The target is a transmembrane protein, and the sequence used here may be just one domain of it. The site is a largely helical surface near its N terminus, and the binder is a nanobody, numbered sequentially along its chain rather than by an antibody scheme. Every complex described here is a computed model, and every outcome is a prediction rather than a measurement.

Target sequence: MDNSTLHHAIISSFLTNQRPPTISEIATHFKCSESTARKGLRDLADYHGVVLHPHSDEVWVAHPFSAAPTTCIVSSGEHKWWGNCAWCSLGVMQLAGGNATLNTRLGAIGDEVSITVENGEVVRQRLRYTLSNSDAECLG

Starting nanobody: QVQLVESGGGLVQAEGSLRLSCLVSGDLLLAHDVGWYRQAPGKQREFVARIEVFGGPTYADSVRGRFTISKDNSKKTLYLQMGSLQPEDTAVYYCRLFDYRYYWGQGTQVTVSS

Folding the sequences together gives this model.
């Protein structure tokens, strides 16, 4: 199982199914045992192509995607993805074909940001924050 | 690099059948969703069918039940089996690799006569 081929297949699964493939799905697709699929994933992780869950060997991160919820949500049509970070999420929008909206937060408790890209160009940027009589509610 | 080579087009009578093939370079069938689009004269290129890396096929409504997409990773070939062909299926058929760079083949002509 070649690292490049496995990595691209994982990215395709994120794009199409909004999640990574399971170990069983990898084994079936590559016509190998689950043990061989796990070894392929570990080899790819040693090459820094993915981050695996420590005990299950399931894919947790394959840049620019996260399998777990993050503060970075990219939408395109009916599809939604979690970006691993705000900068990674620009990569998600490019992989989705350049017609997408990113909704994210700046930092752990920062203001909400919305960025819309059409045909690979940013066409809208919105910053949503609350300025009240007490700015202490908006601490970073 | 990415190469996609379509073949199997031709002239066929209405209600006939035809199988298109697309030879795909490298291990790209194992790594990417792949599919077929078509373009009739004077019309925009339209989606026909897609087969996912980890999943089943999807079809345009206009071909569902008549066309079957499949792949053979060992032969590095994507197929489109077209049945119950009608004159409105006349088009150039393009193989596509689903990547943000929009890789396409050169196309193969399908002509359905009445």
């Amino acid at each position: 199982m070649d690292n490049s081929t496995l990595h691209h297949a994982i990215i395709s699964s994120f794009l199409t199914n909004q999640r990574p493939p399971t170990i069983s799905e990898i084994a079936t697709h590559f016509k190998c045992s689950e043990s061989t699929a796990r070894k392929g994933l570990r080899d790819l992780a040693d090459y820094h192509g993915v981050v695996l869950h420590p005990h299950s060997d399931e894919v947790w991160v394959a840049h620019p995607f996260s399998a777990a919820p993050t503060t970075c949500i990219v939408s395109s049509g009916e599809h939604k993805w979690w970006g691993n970070c705000a900068w990674c999420s620009l990569g998600v929008m490019q992989l989705a074909g350049g017609n997408a909206t990113l909704n994210t937060r700046l930092g752990a408790i920062g203001d909400e940001v919305s960025i819309t890209v059409e045909n690979g160009e940013v066409v809208r940027q919105r910053l949503r924050y609350t300025l009240s009589n007490s700015d202490a509610e908006c601490l970073g | 690099q990415v190469q996609l080579v379509e073949s199997g087009g031709g002239l066929v009578q209405a209600e006939g059948s035809l199988r298109l093939s697309c030879l795909v370079s490298g291990d790209l069938l194992l790594a990417h969703d792949v599919g077929w689009y078509r373009q009739a004269p004077g019309k925009q290129r339209e989606f026909v069918a897609r087969i996912e890396v980890f999943g089943g096929p999807t079809y345009a409504d206009s071909v569902r039940g008549r066309f079957t997409i499949s792949k053979d990773n060992s032969k590095k070939t994507l197929y489109l089996q077209m049945g119950s062909l009608q004159p409105e299926d006349t088009a150039v058929y393009y193989c596509r690799l689903f990547d943000y760079r929009y890789y396409w083949g050169q196309g193969t002509q399908v002509t359905v006569s009445s």

The target offers a helical stretch from S4 to N17, a loop residue at P21, a helical patch of E25, I26, H29 and F30, and L95 farther along the chain. Each mutant is built on the best design so far, the baseline, which at first is the starting nanobody.

## Mutant 1: E52S+F54S

According to the structural model, E52S+F54S greatly decreases binding. Both positions are in CDR2, where E52 rests against target T16 and F54 nestles among target A9, S13, P21, E25, I26 and H29. The mutant cannot be docked reliably. Serine is far too small to replace a phenyl ring, which is probably the greater loss.

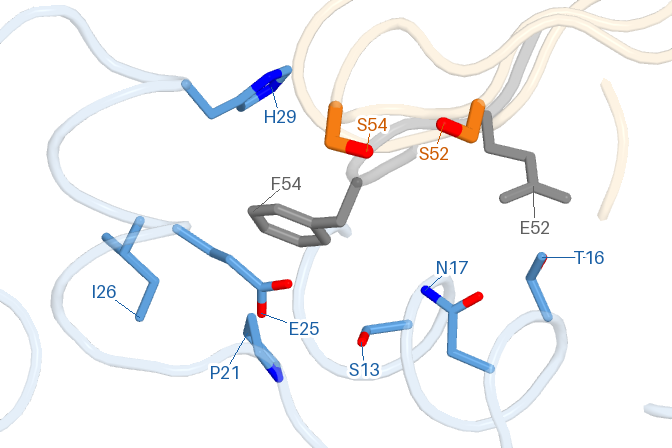
E52S and F54S are overlaid on the baseline pose near target T16, P21 and H29, with old side chains gray, new ones orange and target residues blue. Throughout, dashed lines are the polar contacts of just the one model drawn; some don't hold up in repeat predictions, and the text doesn't count them.

## Mutant 2: R50K+F54Y

What R50K+F54Y does, basically, is cut predicted binding sharply. Both edits look conservative, yet no convincing complex emerges. Lysine may fail to reproduce the hydrogen bond from CDR2's R50 to target T16, or the pocket around F54 may have no room for a hydroxyl.

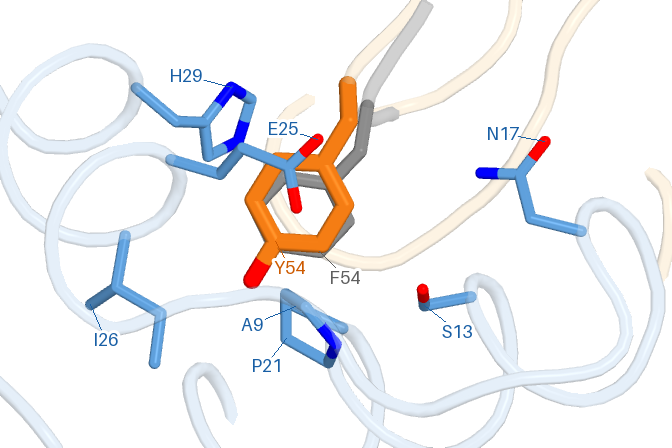
F54Y is overlaid on the baseline pose among target A9, P21, I26 and H29.

## Mutant 3: L30E+H32Y

With L30E+H32Y, the nanobody likely ranks far below the baseline as a binder. In CDR1, L30 leans on target H29 and F30, while H32 meets target H8. The mutant's placement is uncertain, but a carboxylate would be a poor substitute for leucine against those rings. The tyrosine's share of the loss is unknown.

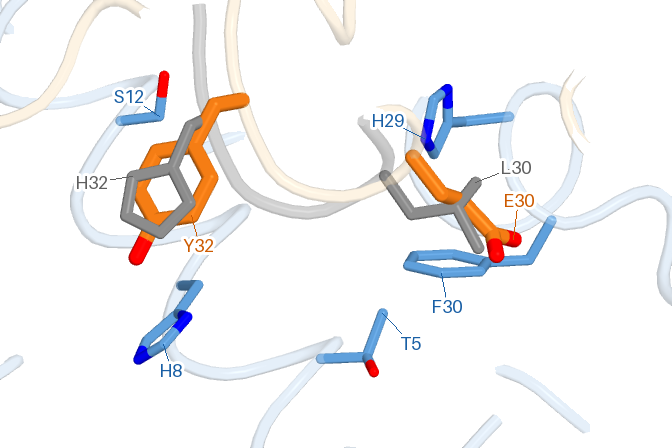
L30E and H32Y are shown with target H8, H29 and F30.

## Mutant 4: D27S+Y100D

In the model, D27S+Y100D weakens binding severely. D27 in CDR1 touches target T5, and Y100 in CDR3 lies against target L95. There is no dependable pose to inspect, though trading an aromatic ring for a short, charged group beside a leucine plausibly costs hydrophobic contact.

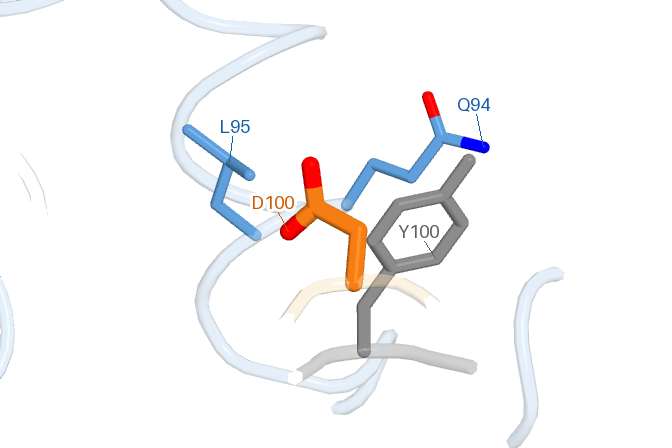
Y100D is overlaid on the baseline pose beside target Q94 and L95.

## Mutant 5: D33N+Y102Q

What D33N+Y102Q does is boost predicted binding. N33 in CDR1 keeps the aspartate's hydrogen bond to target T16, and CDR3's position 102 only grazes target G97 before and after. Binder Y100 gains contact with target G91, but R50 loses its bond to T16, and V53 loses both its contact with target A9 and its backbone bond to target H29. These contacts do not explain the gain. Both edits enter the baseline.

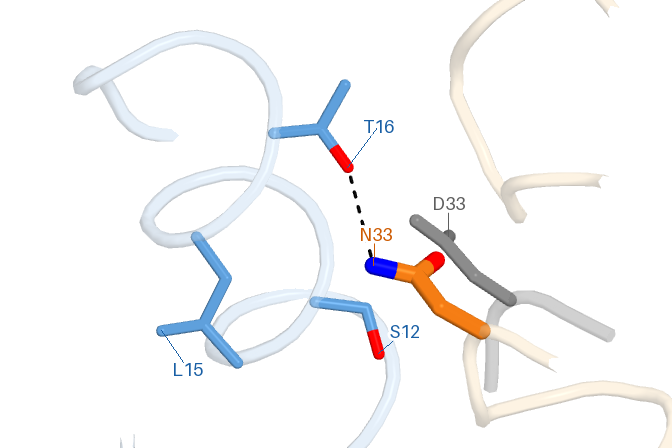
D33N is shown with target S12, L15 and T16.

## Mutant 6: H32W+N33D

With H32W+N33D, the nanobody likely ranks above the baseline as a binder. Where histidine reaches only target H8, the larger indole spreads across H8, I11 and S12, presumably burying more of the helix. The restored D33 hydrogen-bonds to target S12 as well as T16.

Binder R50 and V53 recover their hydrogen bonds, while L30 slips off target F30 and A31 loses its hold on target T5 and S12. Both edits are kept, so the baseline is now the starting design with H32W+Y102Q.

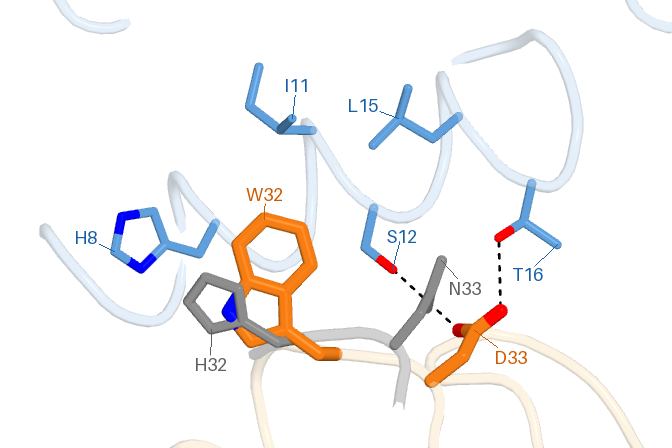
H32W and N33D are shown with target H8, I11, S12 and T16.

## Mutant 7: A31R+E52A

According to the structural model, A31R+E52A increases binding. A31 in CDR1 touches only target H8, whereas arginine lies along S4, T5 and H8 and hydrogen-bonds to each. A long side chain with a donor-rich tip suits this polar end of the helix.

A52 all but gives up the glutamate's contact with target T16. Elsewhere, binder D27 gains a hydrogen bond to target T5, and F54 a backbone bond to target N17. The arginine looks like the main contributor, but it is not tested alone. Both edits carry forward.

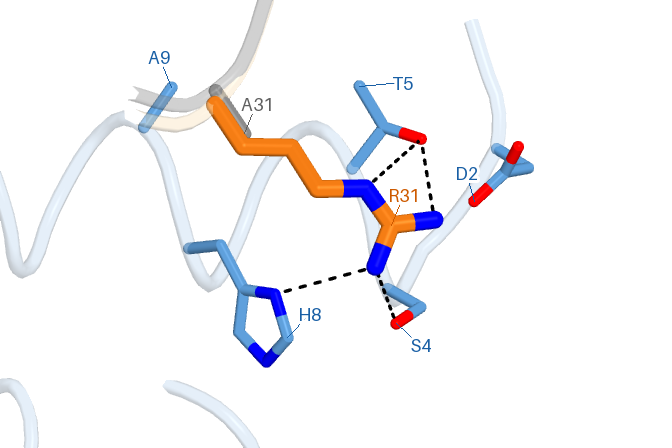
A31R is shown with target S4, T5 and H8.

## Mutant 8: L30R+R31A

What L30R+R31A does, basically, is reduce predicted binding. A31 only brushes the helix, and the arginine's bonds to target S4, T5 and H8 disappear. R30 retains the backbone bond to target H29 but exchanges leucine's packing against T5 and H29 for contact with F30. An unfavorable approach between binder D27 and target D2 is relieved, apparently without making up the difference. Moving the arginine one position does not preserve its role.

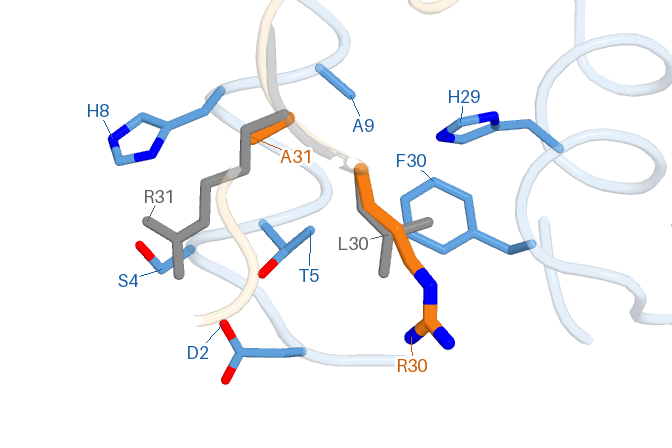
L30R and R31A are shown with target S4, T5, H8, H29 and F30.

## Mutant 9: R31F+F54E

With R31F+F54E, the nanobody likely falls far below the baseline as a binder. The model finds no trustworthy arrangement. Phenylalanine cannot supply the side-chain hydrogen bonds of R31, and glutamate would bring a negative charge into a partly nonpolar pocket beside target E25. Either could be costly.

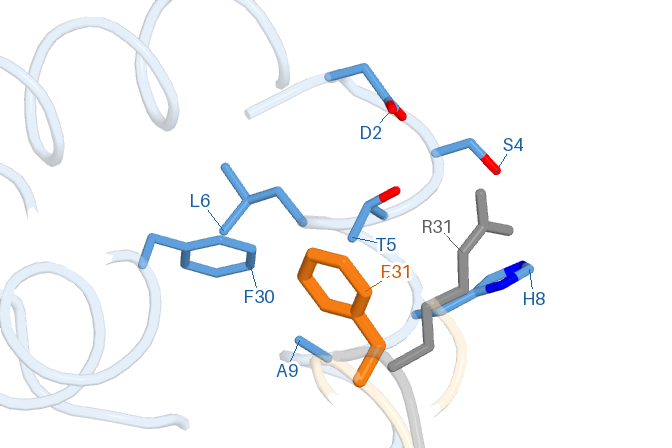
R31F is overlaid on the baseline pose near target S4, T5 and H8.

## Mutant 10: L30T+F54H

The model has L30T+F54H decreasing binding steeply, with the pose left unresolved. Threonine is shorter than leucine and may not span target T5 and H29. Histidine keeps a ring at position 54, but a smaller, more polar one, probably less suited to target A9, P21 and I26.

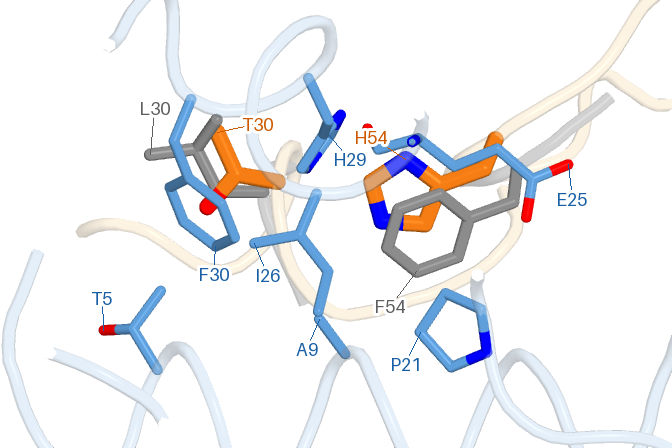
L30T and F54H are overlaid on the baseline pose near target T5, P21, I26 and H29.

## Mutant 11: R50L+V53Y

The predicted effect of R50L+V53Y is a large drop in binding. No well-defined complex forms in the model. Leucine cannot make the side-chain bond from R50 to target T16, and tyrosine may be too bulky where V53, in CDR2, sits against target H29.

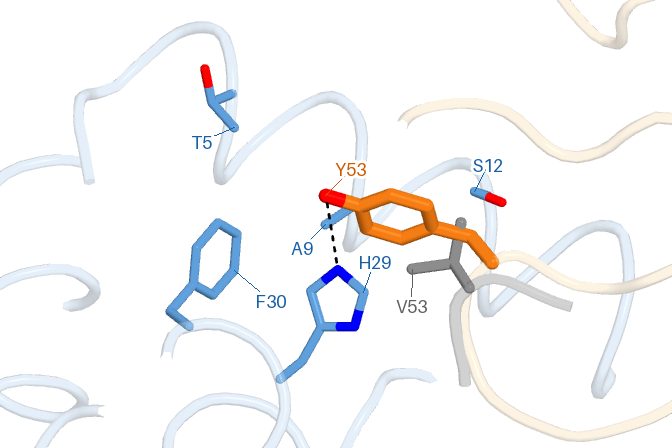
V53Y is shown with target A9, H29 and F30.

## Mutant 12: L30P+R50H

With L30P+R50H, the nanobody is expected to rank well below the baseline as a binder. Its position on the target is again uncertain. Proline restricts the backbone just where L30 hydrogen-bonds to target H29, and histidine may lack the reach that takes R50 to target T16.

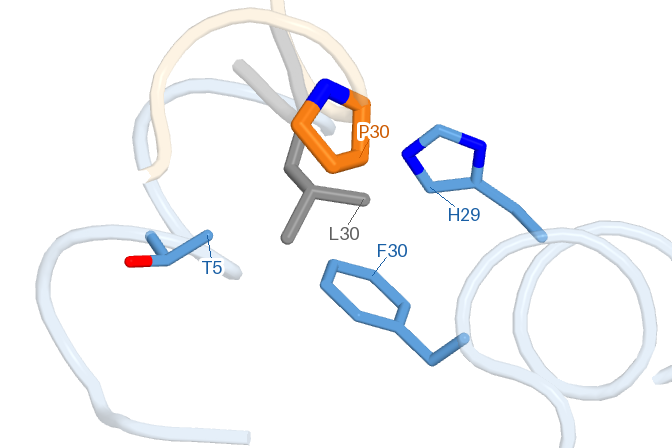
L30P is overlaid on the baseline pose beside target T5, H29 and F30.

## Mutant 13: R31L+D33H

According to the structural model, R31L+D33H greatly decreases binding and leaves no reliable pose. Leucine offers nonpolar bulk without arginine's hydrogen-bonding tip. Histidine is larger than aspartate and may not fit its bonding geometry with target S12 and T16. The pair thus disturbs polar contacts at both ends of the same helix.

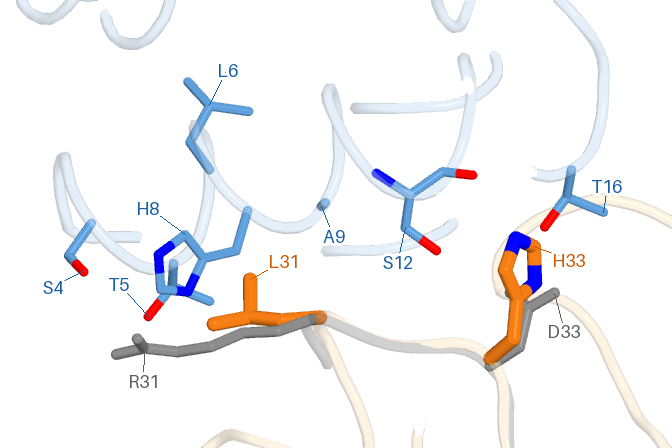
R31L and D33H are overlaid on the baseline pose along target S4, T5, H8, S12 and T16.

## Mutant 14: R31G+F54L

What R31G+F54L does is reduce predicted binding drastically. Here the nanobody docks, but in a shifted position. G31 makes a backbone-to-backbone bond with target A9 in place of arginine's network. L54 still meets target A9, P21 and H29 and keeps the backbone bond to N17, but misses S13, E25 and I26.

Binder W32 and A52 pick up contacts, while D27 loses its bond to target T5 and L30 its packing against target H29. Hydrophobicity alone seems insufficient at position 54, although the glycine clouds that reading.

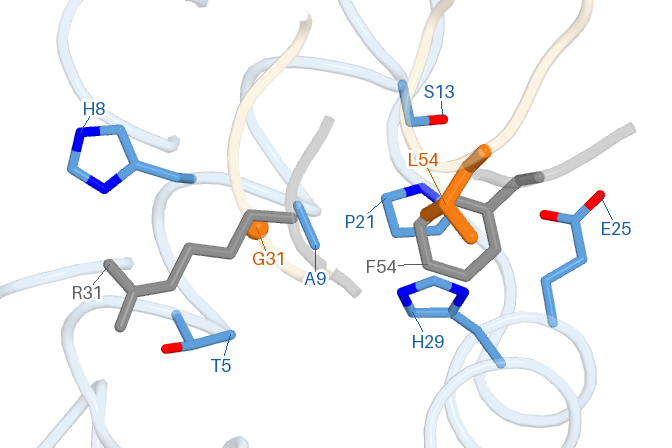
R31G and F54L are shown with target H8, A9, P21 and H29.

## Mutant 15: W32H+D33Y

With W32H+D33Y, the nanobody likely ranks far beneath the baseline as a binder. The model cannot settle on a placement. Histidine probably gives back the indole's coverage of target I11 and S12, but earlier baselines dock with H32. That casts more suspicion on the bulky tyrosine, which replaces a compact partner for target S12 and T16.

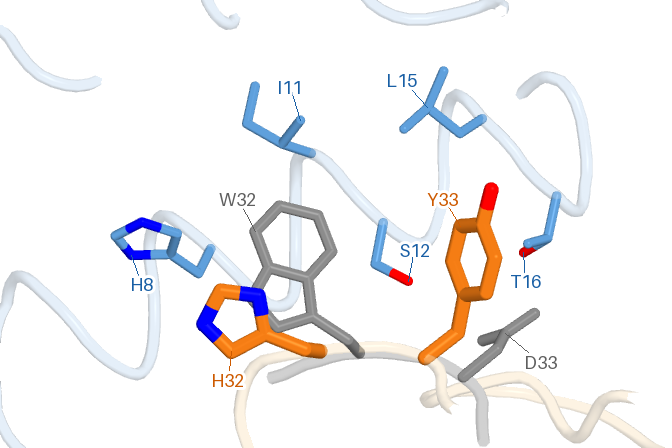
W32H and D33Y are shown with target H8, I11, S12 and T16.

## Mutant 16: L30Y+Y100Q

In the structural model, L30Y+Y100Q decreases binding. Y30 keeps the backbone bond and packing with target H29, and reaches F30 instead of T5. Q100 still lies against target L95, though an amide is presumably a poorer partner for leucine than a ring. The contacts change too little to say which edit is responsible.

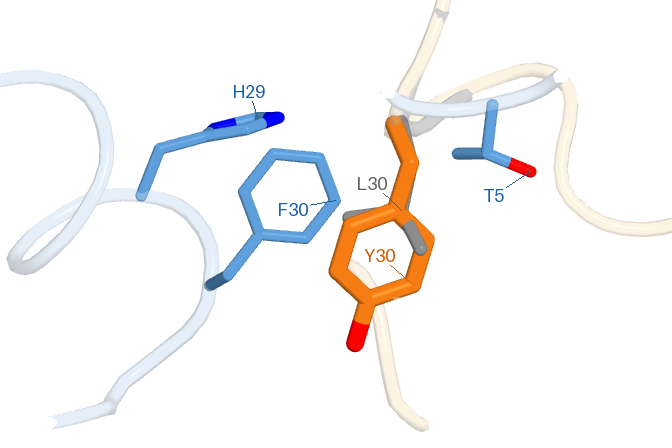
L30Y is shown with target T5, H29 and F30.

## Mutant 17: D33L+R50P

What D33L+R50P does, basically, is lower predicted binding by a wide margin. No credible pose remains. Neither new side chain can hydrogen-bond to target T16, leucine also forfeits the bond to target S12, and proline may distort the strand leading into CDR2.

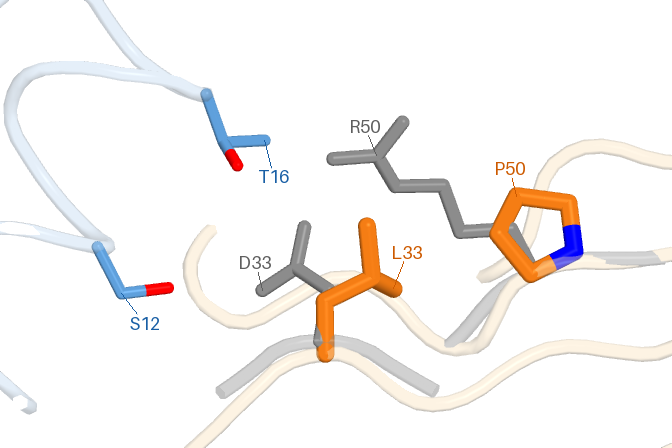
D33L and R50P are overlaid on the baseline pose near target S12 and T16.

## What the target wants

The best design is mutant 7, which differs from the start by A31R+H32W+E52A+Y102Q. It is predicted to bind far better than the starting nanobody, with moderate confidence in the modelled interface.

Final nanobody: QVQLVESGGGLVQAEGSLRLSCLVSGDLLLRWDVGWYRQAPGKQREFVARIAVFGGPTYADSVRGRFTISKDNSKKTLYLQMGSLQPEDTAVYYCRLFDYRQYWGQGTQVTVSS

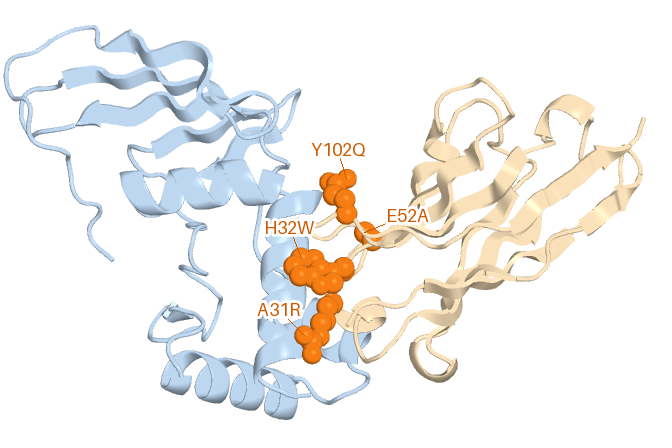
The final complex has the target in pale blue and the nanobody in pale orange, with side chains that differ from the start as orange spheres.

Because the edits come in pairs, individual preferences are inferences. The predictions favor a CDR1 that follows the target's first helix: a long hydrogen-bond donor, R31, against S4, T5 and H8; a broad aromatic, W32, over H8, I11 and S12; and a compact polar residue at 33 toward S12 and T16. The best design has aspartate there, though asparagine also appears in an improved mutant. Leucine is favored at 30, beside target H29.

In CDR2, the predictions favor F54 in the pocket lined by target A9, S13, P21, E25, I26 and H29, with compact V53 next to it and R50 reaching target T16. Every mutant that replaces F54 or R50 is predicted to bind far worse, even with conservative replacements. In CDR3, they favor keeping aromatic Y100 against target L95, while binder positions 52 and 102 seem to need little direct contact.

On these predictions, the things to avoid are a smaller or more polar side chain at 54, loss of the hydrogen-bonding groups at 31 and 50, bulky or nonpolar residues at 33, and charge or proline at 30.